The target was a bacterial putative pre-16S rRNA nuclease.

Target sequence: MKYLGIDFGLKNLGLAIATTPLVEPLGQKKYQTETEAINYLLRVIKEQKIDGLVFGLPEGRLSGTVKAFAAKLNSLTRLPIFFQDETLSTYEAKAKLIQAHASQKKRRQDHCIAATLILQDYLDSINYV

Starting binder: HESRRLEEIEEALERILRRSPDNESMIIVMIYILRRLRRRFAGNPDFRRILRRYIRRFRELLQ

The two are predicted to dock like this:
Amino acid sequence: MKYLGIDFGLKNLGLAIATTPLVEPLGQKKYQTETEAINYLLRVIKEQKIDGLVFGLPEGRLSGTVKAFAAKLNSLTRLPIFFQDETLSTYEAKAKLIQAHASQKKRRQDHCIAATLILQDYLDSINYV
Amino acid sequence: HESRRLEEIEEALERILRRSPDNESMIIVMIYILRRLRRRFAGNPDFRRILRRYIRRFRELLQ
Repeated sequence: MKYLGIDFGLKNLGLAIATTPLVEPLGQKKYQTETEAINYLLRVIKEQKIDGLVFGLPEGRLSGTVKAFAAKLNSLTRLPIFFQDETLSTYEAKAKLIQAHASQKKRRQDHCIAATLILQDYLDSINYV
Repeated sequence: HESRRLEEIEEALERILRRSPDNESMIIVMIYILRRLRRRFAGNPDFRRILRRYIRRFRELLQ
């Protein structure tokens, strides 16, 4: 089963993929509209032959927004949707990045990193092999 | 089956390395993930050996 991990940010999508227990970063995509985000994801799903979608689920108000977006994508693809809470392992990875990174400016690919960690946490939680 | 799974993991790691990651944050995240996988598959010597090798290769990108 081939999974796509998605970090759905306000103006950016982060993407990661897995067919093995090792998650691969795919990248991130800036978007202006929900339709743009959906069309991009539909293309990725087709090109990568994705079988399941894993969304990171933020705390607070944004959780409803993520769920609504995921439901729309489910209706268009009929792919199963899974949610992974952004948890201690995501926080731990972010802390390590802050401590080890030499540059104090912009952290590039933050959404791609988040998607990678979200998907890795999900696969570990289900003992994916 | 396990040898095929290990080959697929190696292919994925080579794809990542071919992209020549220059984002230090992403390299550190990959090392963190590889260490988690090494712990998860600690009972398999081939996984331990392969993951140790790739941890070293990613660490070399940070020089």

All structures and outcomes described here were computed, and none was measured in an experiment.

The binder with lysine in place of Ala12 and isoleucine in place of Leu13 was predicted to fall far short of the starting design, the first incumbent. Lys12 gained a salt bridge to target Glu24 and a hydrogen bond to Thr19, while Ile13 kept leucine's contact with target Leu22. On the second helix, however, Met26 lost target Ile113 and Met30 lost target Pro25. Those hydrophobic losses may have outweighed the polar gains.

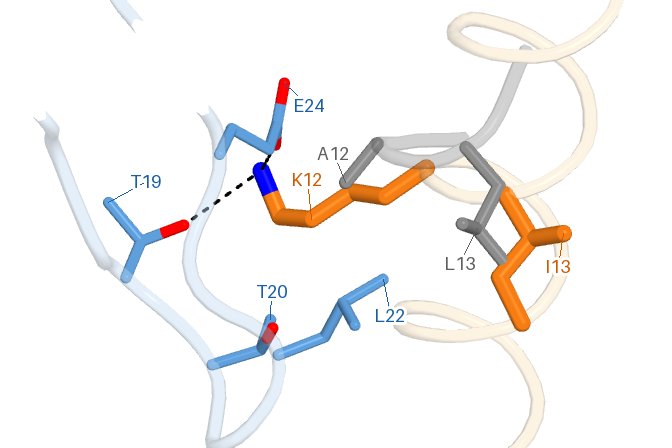
Lys12 and Ile13 near target Thr19, Leu22 and Glu24, with old side chains gray, new ones orange and target residues blue. Here and below, any dashes link polar atoms that lie close in one sampled model; the description keeps to bonds found in a majority of the models.

Glutamate in place of Arg5, valine in place of Ile16 and isoleucine in place of the binder's Glu24 probably made no real difference to predicted affinity. Position 5 gave up hydrogen bonds to the target backbone at Thr19 and Val129 and settled against Thr20. Val16 kept target Pro25 but not Glu24, and Ile24 stayed peripheral. A new hydrogen bond from Glu8 to target Thr19 may have compensated.

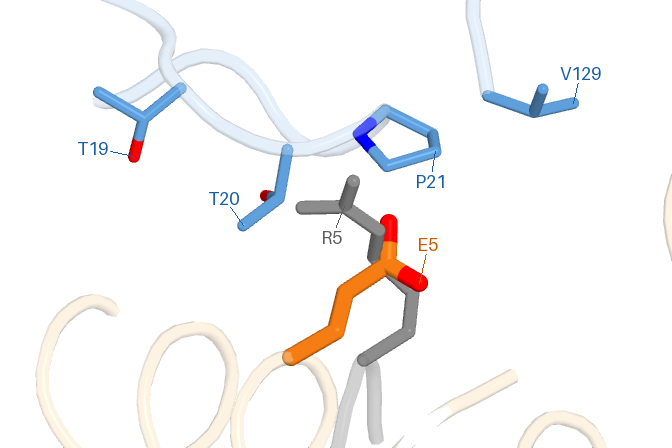
Glutamate in place of Arg5, with target Thr19, Thr20, Pro21 and Val129.

Leucine in place of Arg5, with phenylalanine in place of Met26, gave a large loss in predicted affinity. Leu5 met target Pro21 but could not replace arginine's hydrogen bonds. Phe26 touched only target Pro25, where methionine had also reached Cys112 and Ile113. Either change could have been responsible.

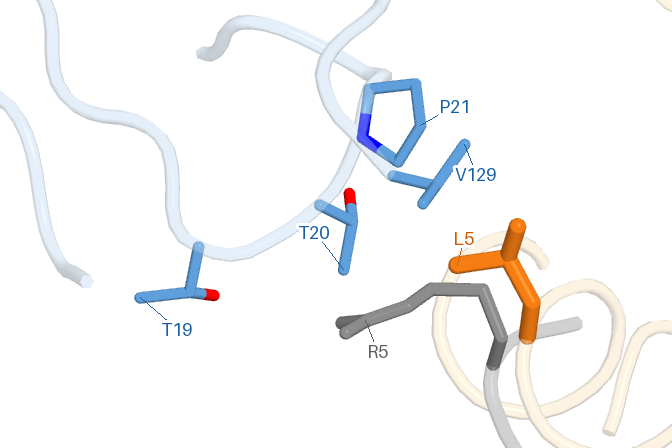
Leucine in place of Arg5, with target Thr19, Pro21 and Val129.

In the mutant with glutamate in place of Ile16, asparagine in place of Ser25 and glutamine in place of Ile33, modelled recognition of the target was poorer than the incumbent's. Gln33 added a hydrogen bond to the backbone of target Val23, and Asn25 only skimmed the surface. Glu16 lost target Pro25 and put a negative charge beside target Glu24, a plausible source of repulsion.

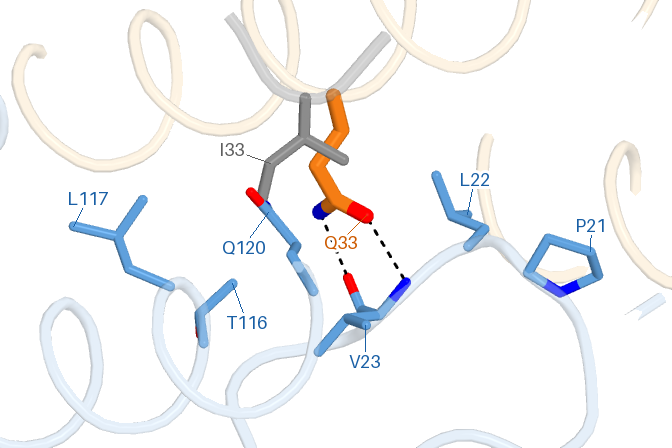
Glutamine in place of Ile33, with target Leu22, Val23 and Gln120.

With serine in place of the binder's Glu24 and isoleucine in place of Arg40, the design was expected to bind more loosely. Position 24 remained marginal. Arg40 had formed a salt bridge with target Asp124 and hydrogen bonds to the backbone of Asn127 and Tyr128. Isoleucine could do neither and merely grazed Val129, making it the likelier cause.

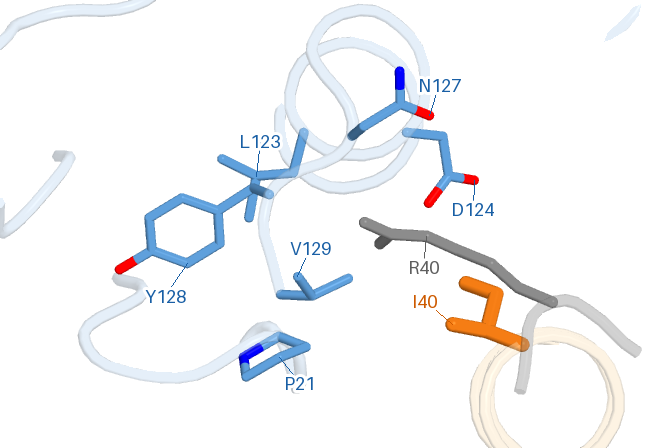
Isoleucine in place of Arg40, with target Asp124, Asn127, Tyr128 and Val129.

The binder with lysine in place of Ala12 and aspartates in place of Glu24 and Ser25 was predicted to underperform the incumbent. Lys12 hydrogen-bonded to target Thr19 and Thr20 but lost alanine's contact with target Glu24. Asp24 rested against target His101, and Asp25 against Leu97. Asp25 also approached target Asp110, and those like charges may have repelled.

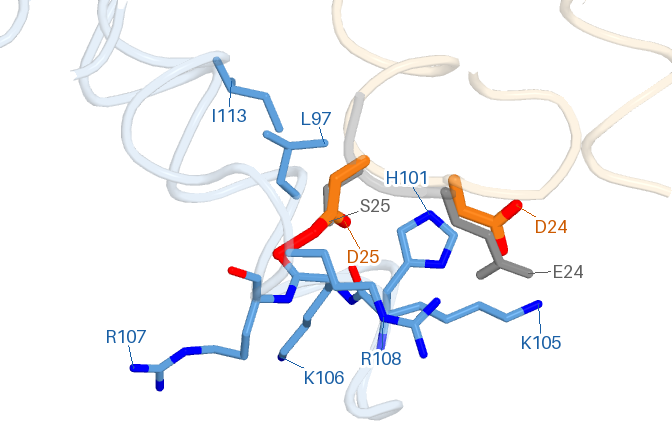
Aspartates in place of binder Glu24 and Ser25, with target Leu97, His101 and Ile113.

For glutamine in place of Leu37 and lysine in place of Arg40, the computed verdict was probably no real change in affinity. Lys40 lost arginine's backbone hydrogen bonds but kept the salt bridge to target Asp124, suggesting that charge mattered most here. Gln37 traded target Pro21 and Leu22 for a hydrogen bond to Asp124, while binder Leu34 picked up the Leu22 contact.

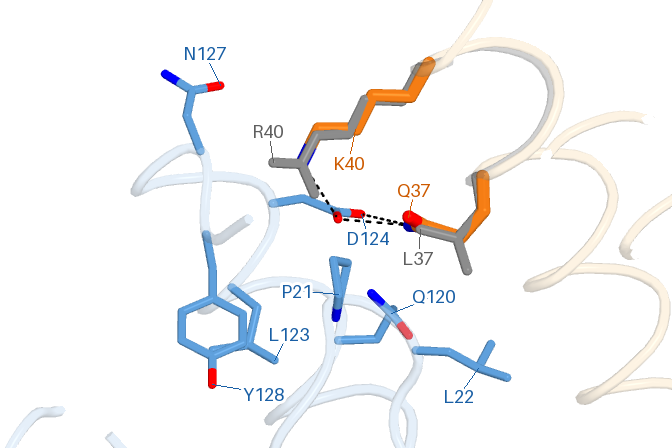
Gln37 and Lys40 in place of leucine and arginine, with target Pro21, Leu22 and Asp124.

Arginine in place of the binder's Glu24, with tyrosine in place of Met30, gave a gain in predicted affinity. Methionine had touched only target Pro25. Tyrosine also reached Leu22 and Thr116 and hydrogen-bonded to the backbone of Val23, a good match for a ring tipped with a hydroxyl. Binder Asn23 gained a hydrogen bond to target Gln109. Arg24 had no lasting contact, so tyrosine seemed the likelier contributor. Both mutations were carried into the new incumbent.

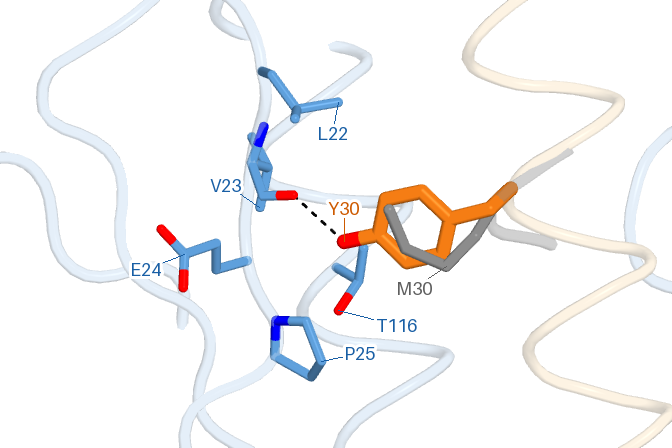
Tyrosine in place of Met30, with target Leu22, Val23, Pro25 and Thr116.

In the mutant with lysine in place of Arg5, phenylalanine in place of Leu13 and glycine in place of Arg40, modelled recognition was far poorer than the incumbent's. Lys5 lost the hydrogen bond to target Val129, Phe13 still met target Leu22, and Tyr30 slipped off target Thr116. Gly40 abandoned target Asp124, Asn127 and Tyr128 altogether, and glycine may also have destabilized the helix.

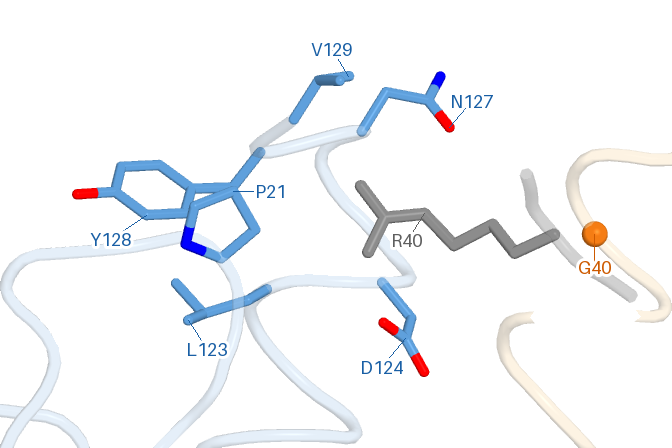
Glycine in place of Arg40, with target Asp124, Asn127 and Tyr128.

With asparagine in place of Ala12, valine in place of Ser25 and threonine in place of Arg36, the binder was expected to hold more loosely. Asn12 kept contact with target Glu24, and Val25 nestled against target Ile98 and Ile113. Thr36, short and uncharged, lost arginine's salt bridges to target Asp121 and Asp124. Binder Val29, Tyr32 and Ile33 also shed contacts with target Ile113 or Leu117, suggesting a less well seated helix.

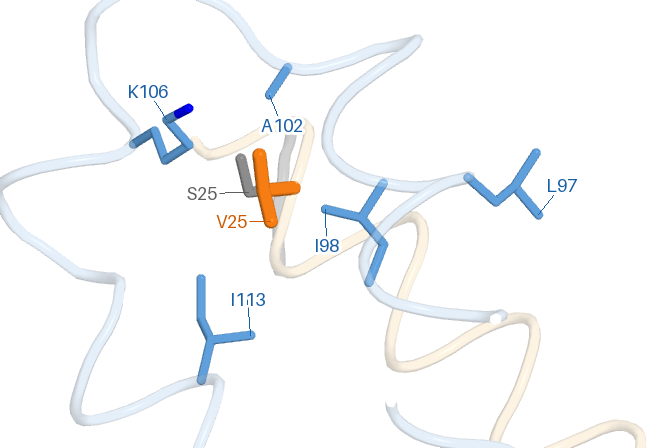
Valine in place of Ser25, with target Leu97, Ile98 and Ile113.

The binder with leucine in place of Tyr30 and valine in place of Leu37 was predicted to match the incumbent. Leu30 kept only target Pro25, and Val37 still reached target Leu22. New contacts, including Met26 with target Cys112 and Ile28 with target His101, may have offset the losses. Tyrosine was apparently replaceable in this combination, but it stayed in the incumbent.

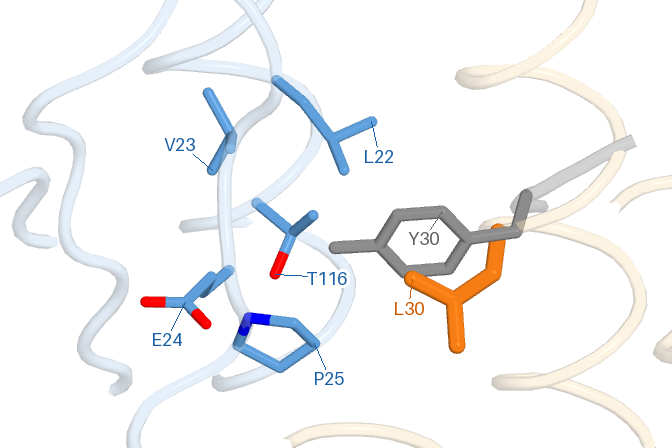
Leucine in place of Tyr30, with target Leu22, Val23, Pro25 and Thr116.

Glutamine in place of Ser25 and methionine in place of Arg40 probably meant a loss in modelled affinity. Gln25 made fuller contact with target His101, Ala102 and Ile113. Met40 still lay against target Asp124, but without a salt bridge or backbone hydrogen bonds. Length alone did not seem to substitute for positive charge.

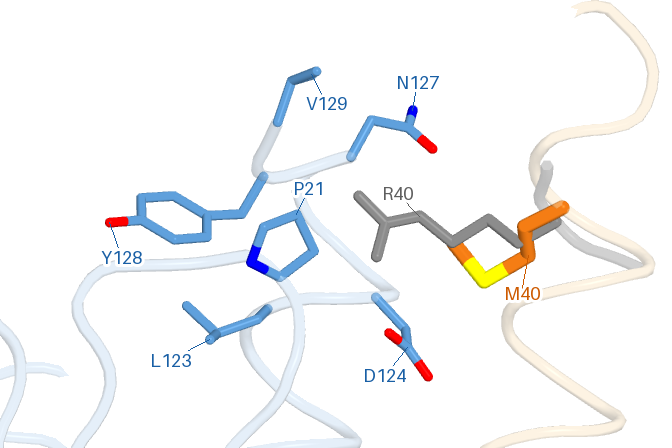
Methionine in place of Arg40, with target Asp124, Asn127 and Tyr128.

Serine in place of His1, aspartate in place of Asn23 and phenylalanine in place of Met26 together raised predicted affinity. Ser1 stayed clear of the target. Asp23 kept the hydrogen bond to target Gln109, and binder Arg19 and Ser20 now bonded to it too, which may explain the gain. Phe26 covered both target Pro25 and Ile113, whereas in the earlier mutant with Leu5 it had missed Ile113. No single mutation could be credited, and all three joined the incumbent.

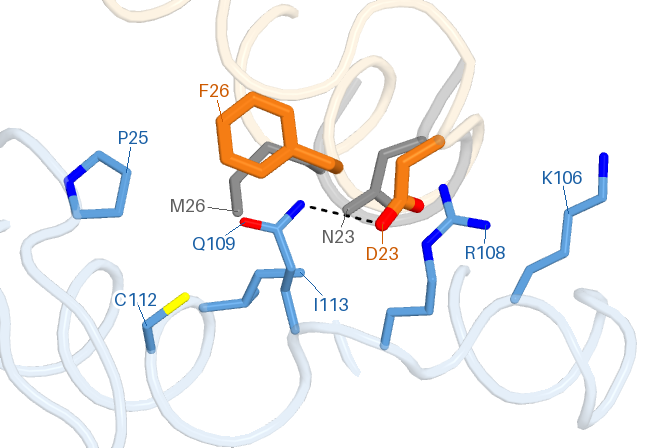
Asp23 and Phe26 in place of asparagine and methionine, with target Pro25, Gln109 and Ile113.

In the mutant with alanine in place of Leu13, arginine in place of Ile28 and phenylalanine in place of Tyr54, modelled recognition about equalled the incumbent's. Positions 28 and 54 made no persistent contact before or after. Ala13 nearly lost target Leu22, but Tyr30 regained it, perhaps covering for the smaller side chain.

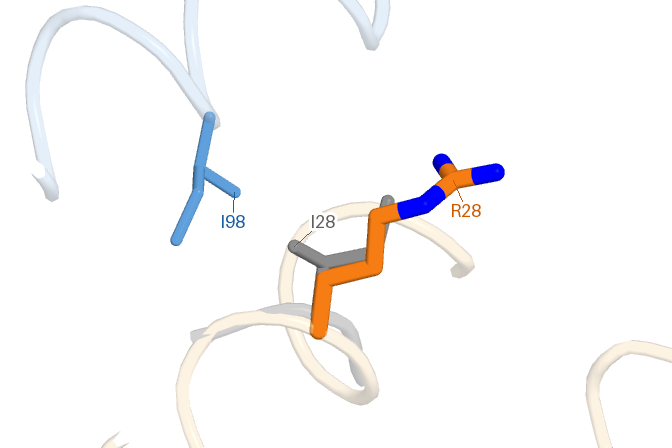
Arginine in place of Ile28, with target Ile98.

With leucine in place of Phe26, glutamine in place of Arg36 and valine in place of Leu37, the binder was expected to hold far more loosely. Position 36 was already marginal in this incumbent and stayed so. Leu26 lost target Pro25, while Val37 and Ile16 both lost target Leu22. Since Val37 had been tolerated before, the combined thinning of hydrophobic contact seemed the better explanation.

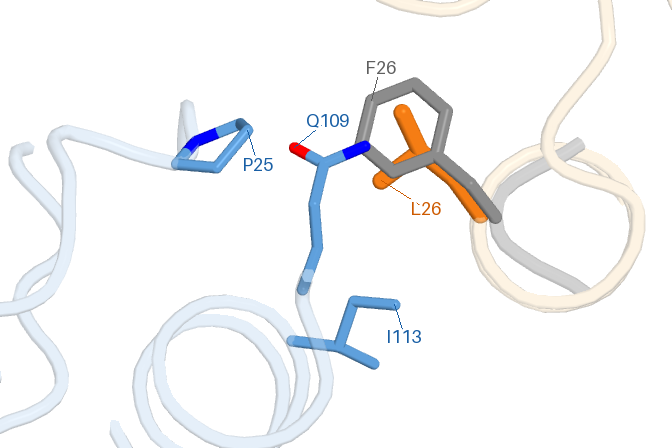
Leucine in place of Phe26, with target Pro25, Gln109 and Ile113.

The binder with glutamate in place of Asp22, aspartate in place of Ser25 and alanine in place of Ile33 was predicted to trail the incumbent by a wide margin. Glu22 kept the charge but lost the salt bridge to target Arg108, and Asp25 hardly engaged. Ala33 gave up isoleucine's hold on target Leu117 and Gln120, and Arg19 lost target Pro25 and Gln109. The cost was probably spread over several sites.

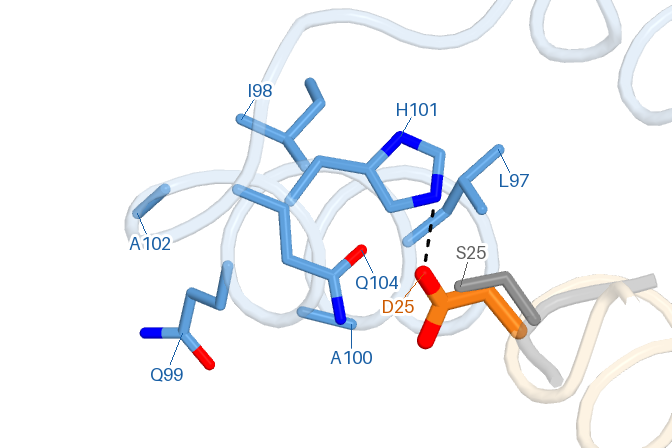
Aspartate in place of Ser25, with target Ala102 and Gln104.

For valine in place of Ile16 and arginine in place of Glu60, the computed verdict was a probable loss in affinity. Position 60 stayed off the interface. Val16 exchanged target Leu22 for Pro25, while Ala12 lost target Glu24 and Tyr30 lost target Pro25. Valine had been tolerated in an earlier mutant, so any cost of shortening this side chain seemed to depend on its surroundings.

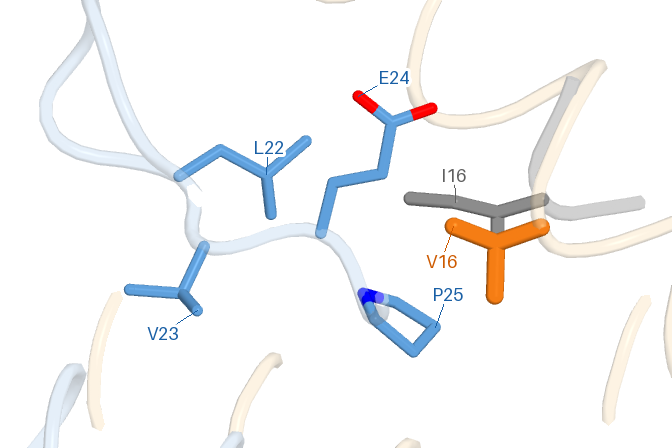
Valine in place of Ile16, with target Leu22, Glu24 and Pro25.

Aspartate in place of Glu8, glutamine in place of Ile16 and phenylalanine in place of Tyr30 gave a large drop in predicted affinity. Position 8 still only brushed target Thr20. Gln16 hydrogen-bonded to target Glu24 but left Leu22. Phe30 lost the hydrogen bond to target Val23 and shifted from Pro25 and Thr116 to Leu22. Leu30 had managed without that bond, so the missing hydroxyl alone was an unlikely explanation.

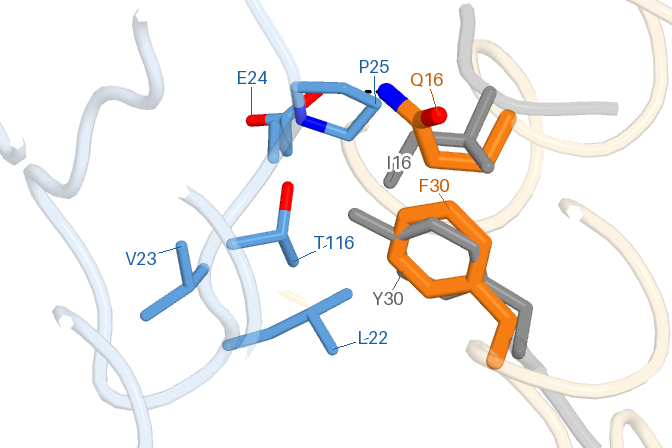
Gln16 and Phe30 in place of isoleucine and tyrosine, with target Leu22, Val23, Glu24, Pro25 and Thr116.

The best design overall carried Ser1, Asp23, Arg24, Phe26 and Tyr30. It was predicted to outbind the starting design, with a confidently modelled interface.

Final binder: SESRRLEEIEEALERILRRSPDDRSFIIVYIYILRRLRRRFAGNPDFRRILRRYIRRFRELLQ

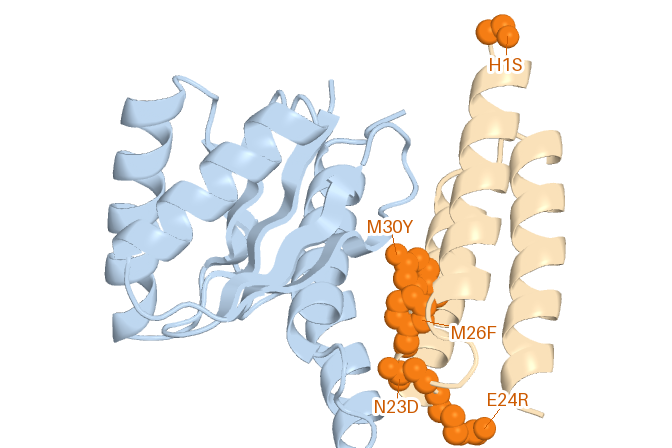
The final complex, with the target pale blue, the binder pale orange and side chains that differ from the start as orange spheres.

The predictions favored a hydrophobic center ringed by polar anchors, although every mutant combined changes, so each preference remained an inference. The center was binder Ile16, Phe26, Val29, Tyr30, Ile33 and Leu37, covering target Pro21, Leu22, Pro25, Ile113, Thr116 and Leu117. Position 26 did best with a side chain spanning Pro25 and Ile113. At position 30, tyrosine added a bond to the target backbone, though leucine could serve.

Around that center, the predictions favored arginine or lysine at binder position 40 facing target Asp124, Asp22 facing target Arg108, and hydrogen-bonding side chains at 19, 20 and 23 around target Gln109. They disfavored mutants with an uncharged residue at 36 or 40, a polar one at 16, a polar or tiny one at 33, or anything larger than Ala12 and Ser25. Acids close to target Glu24 or Asp110 also looked best avoided, and new contacts often failed to pay when established ones were lost.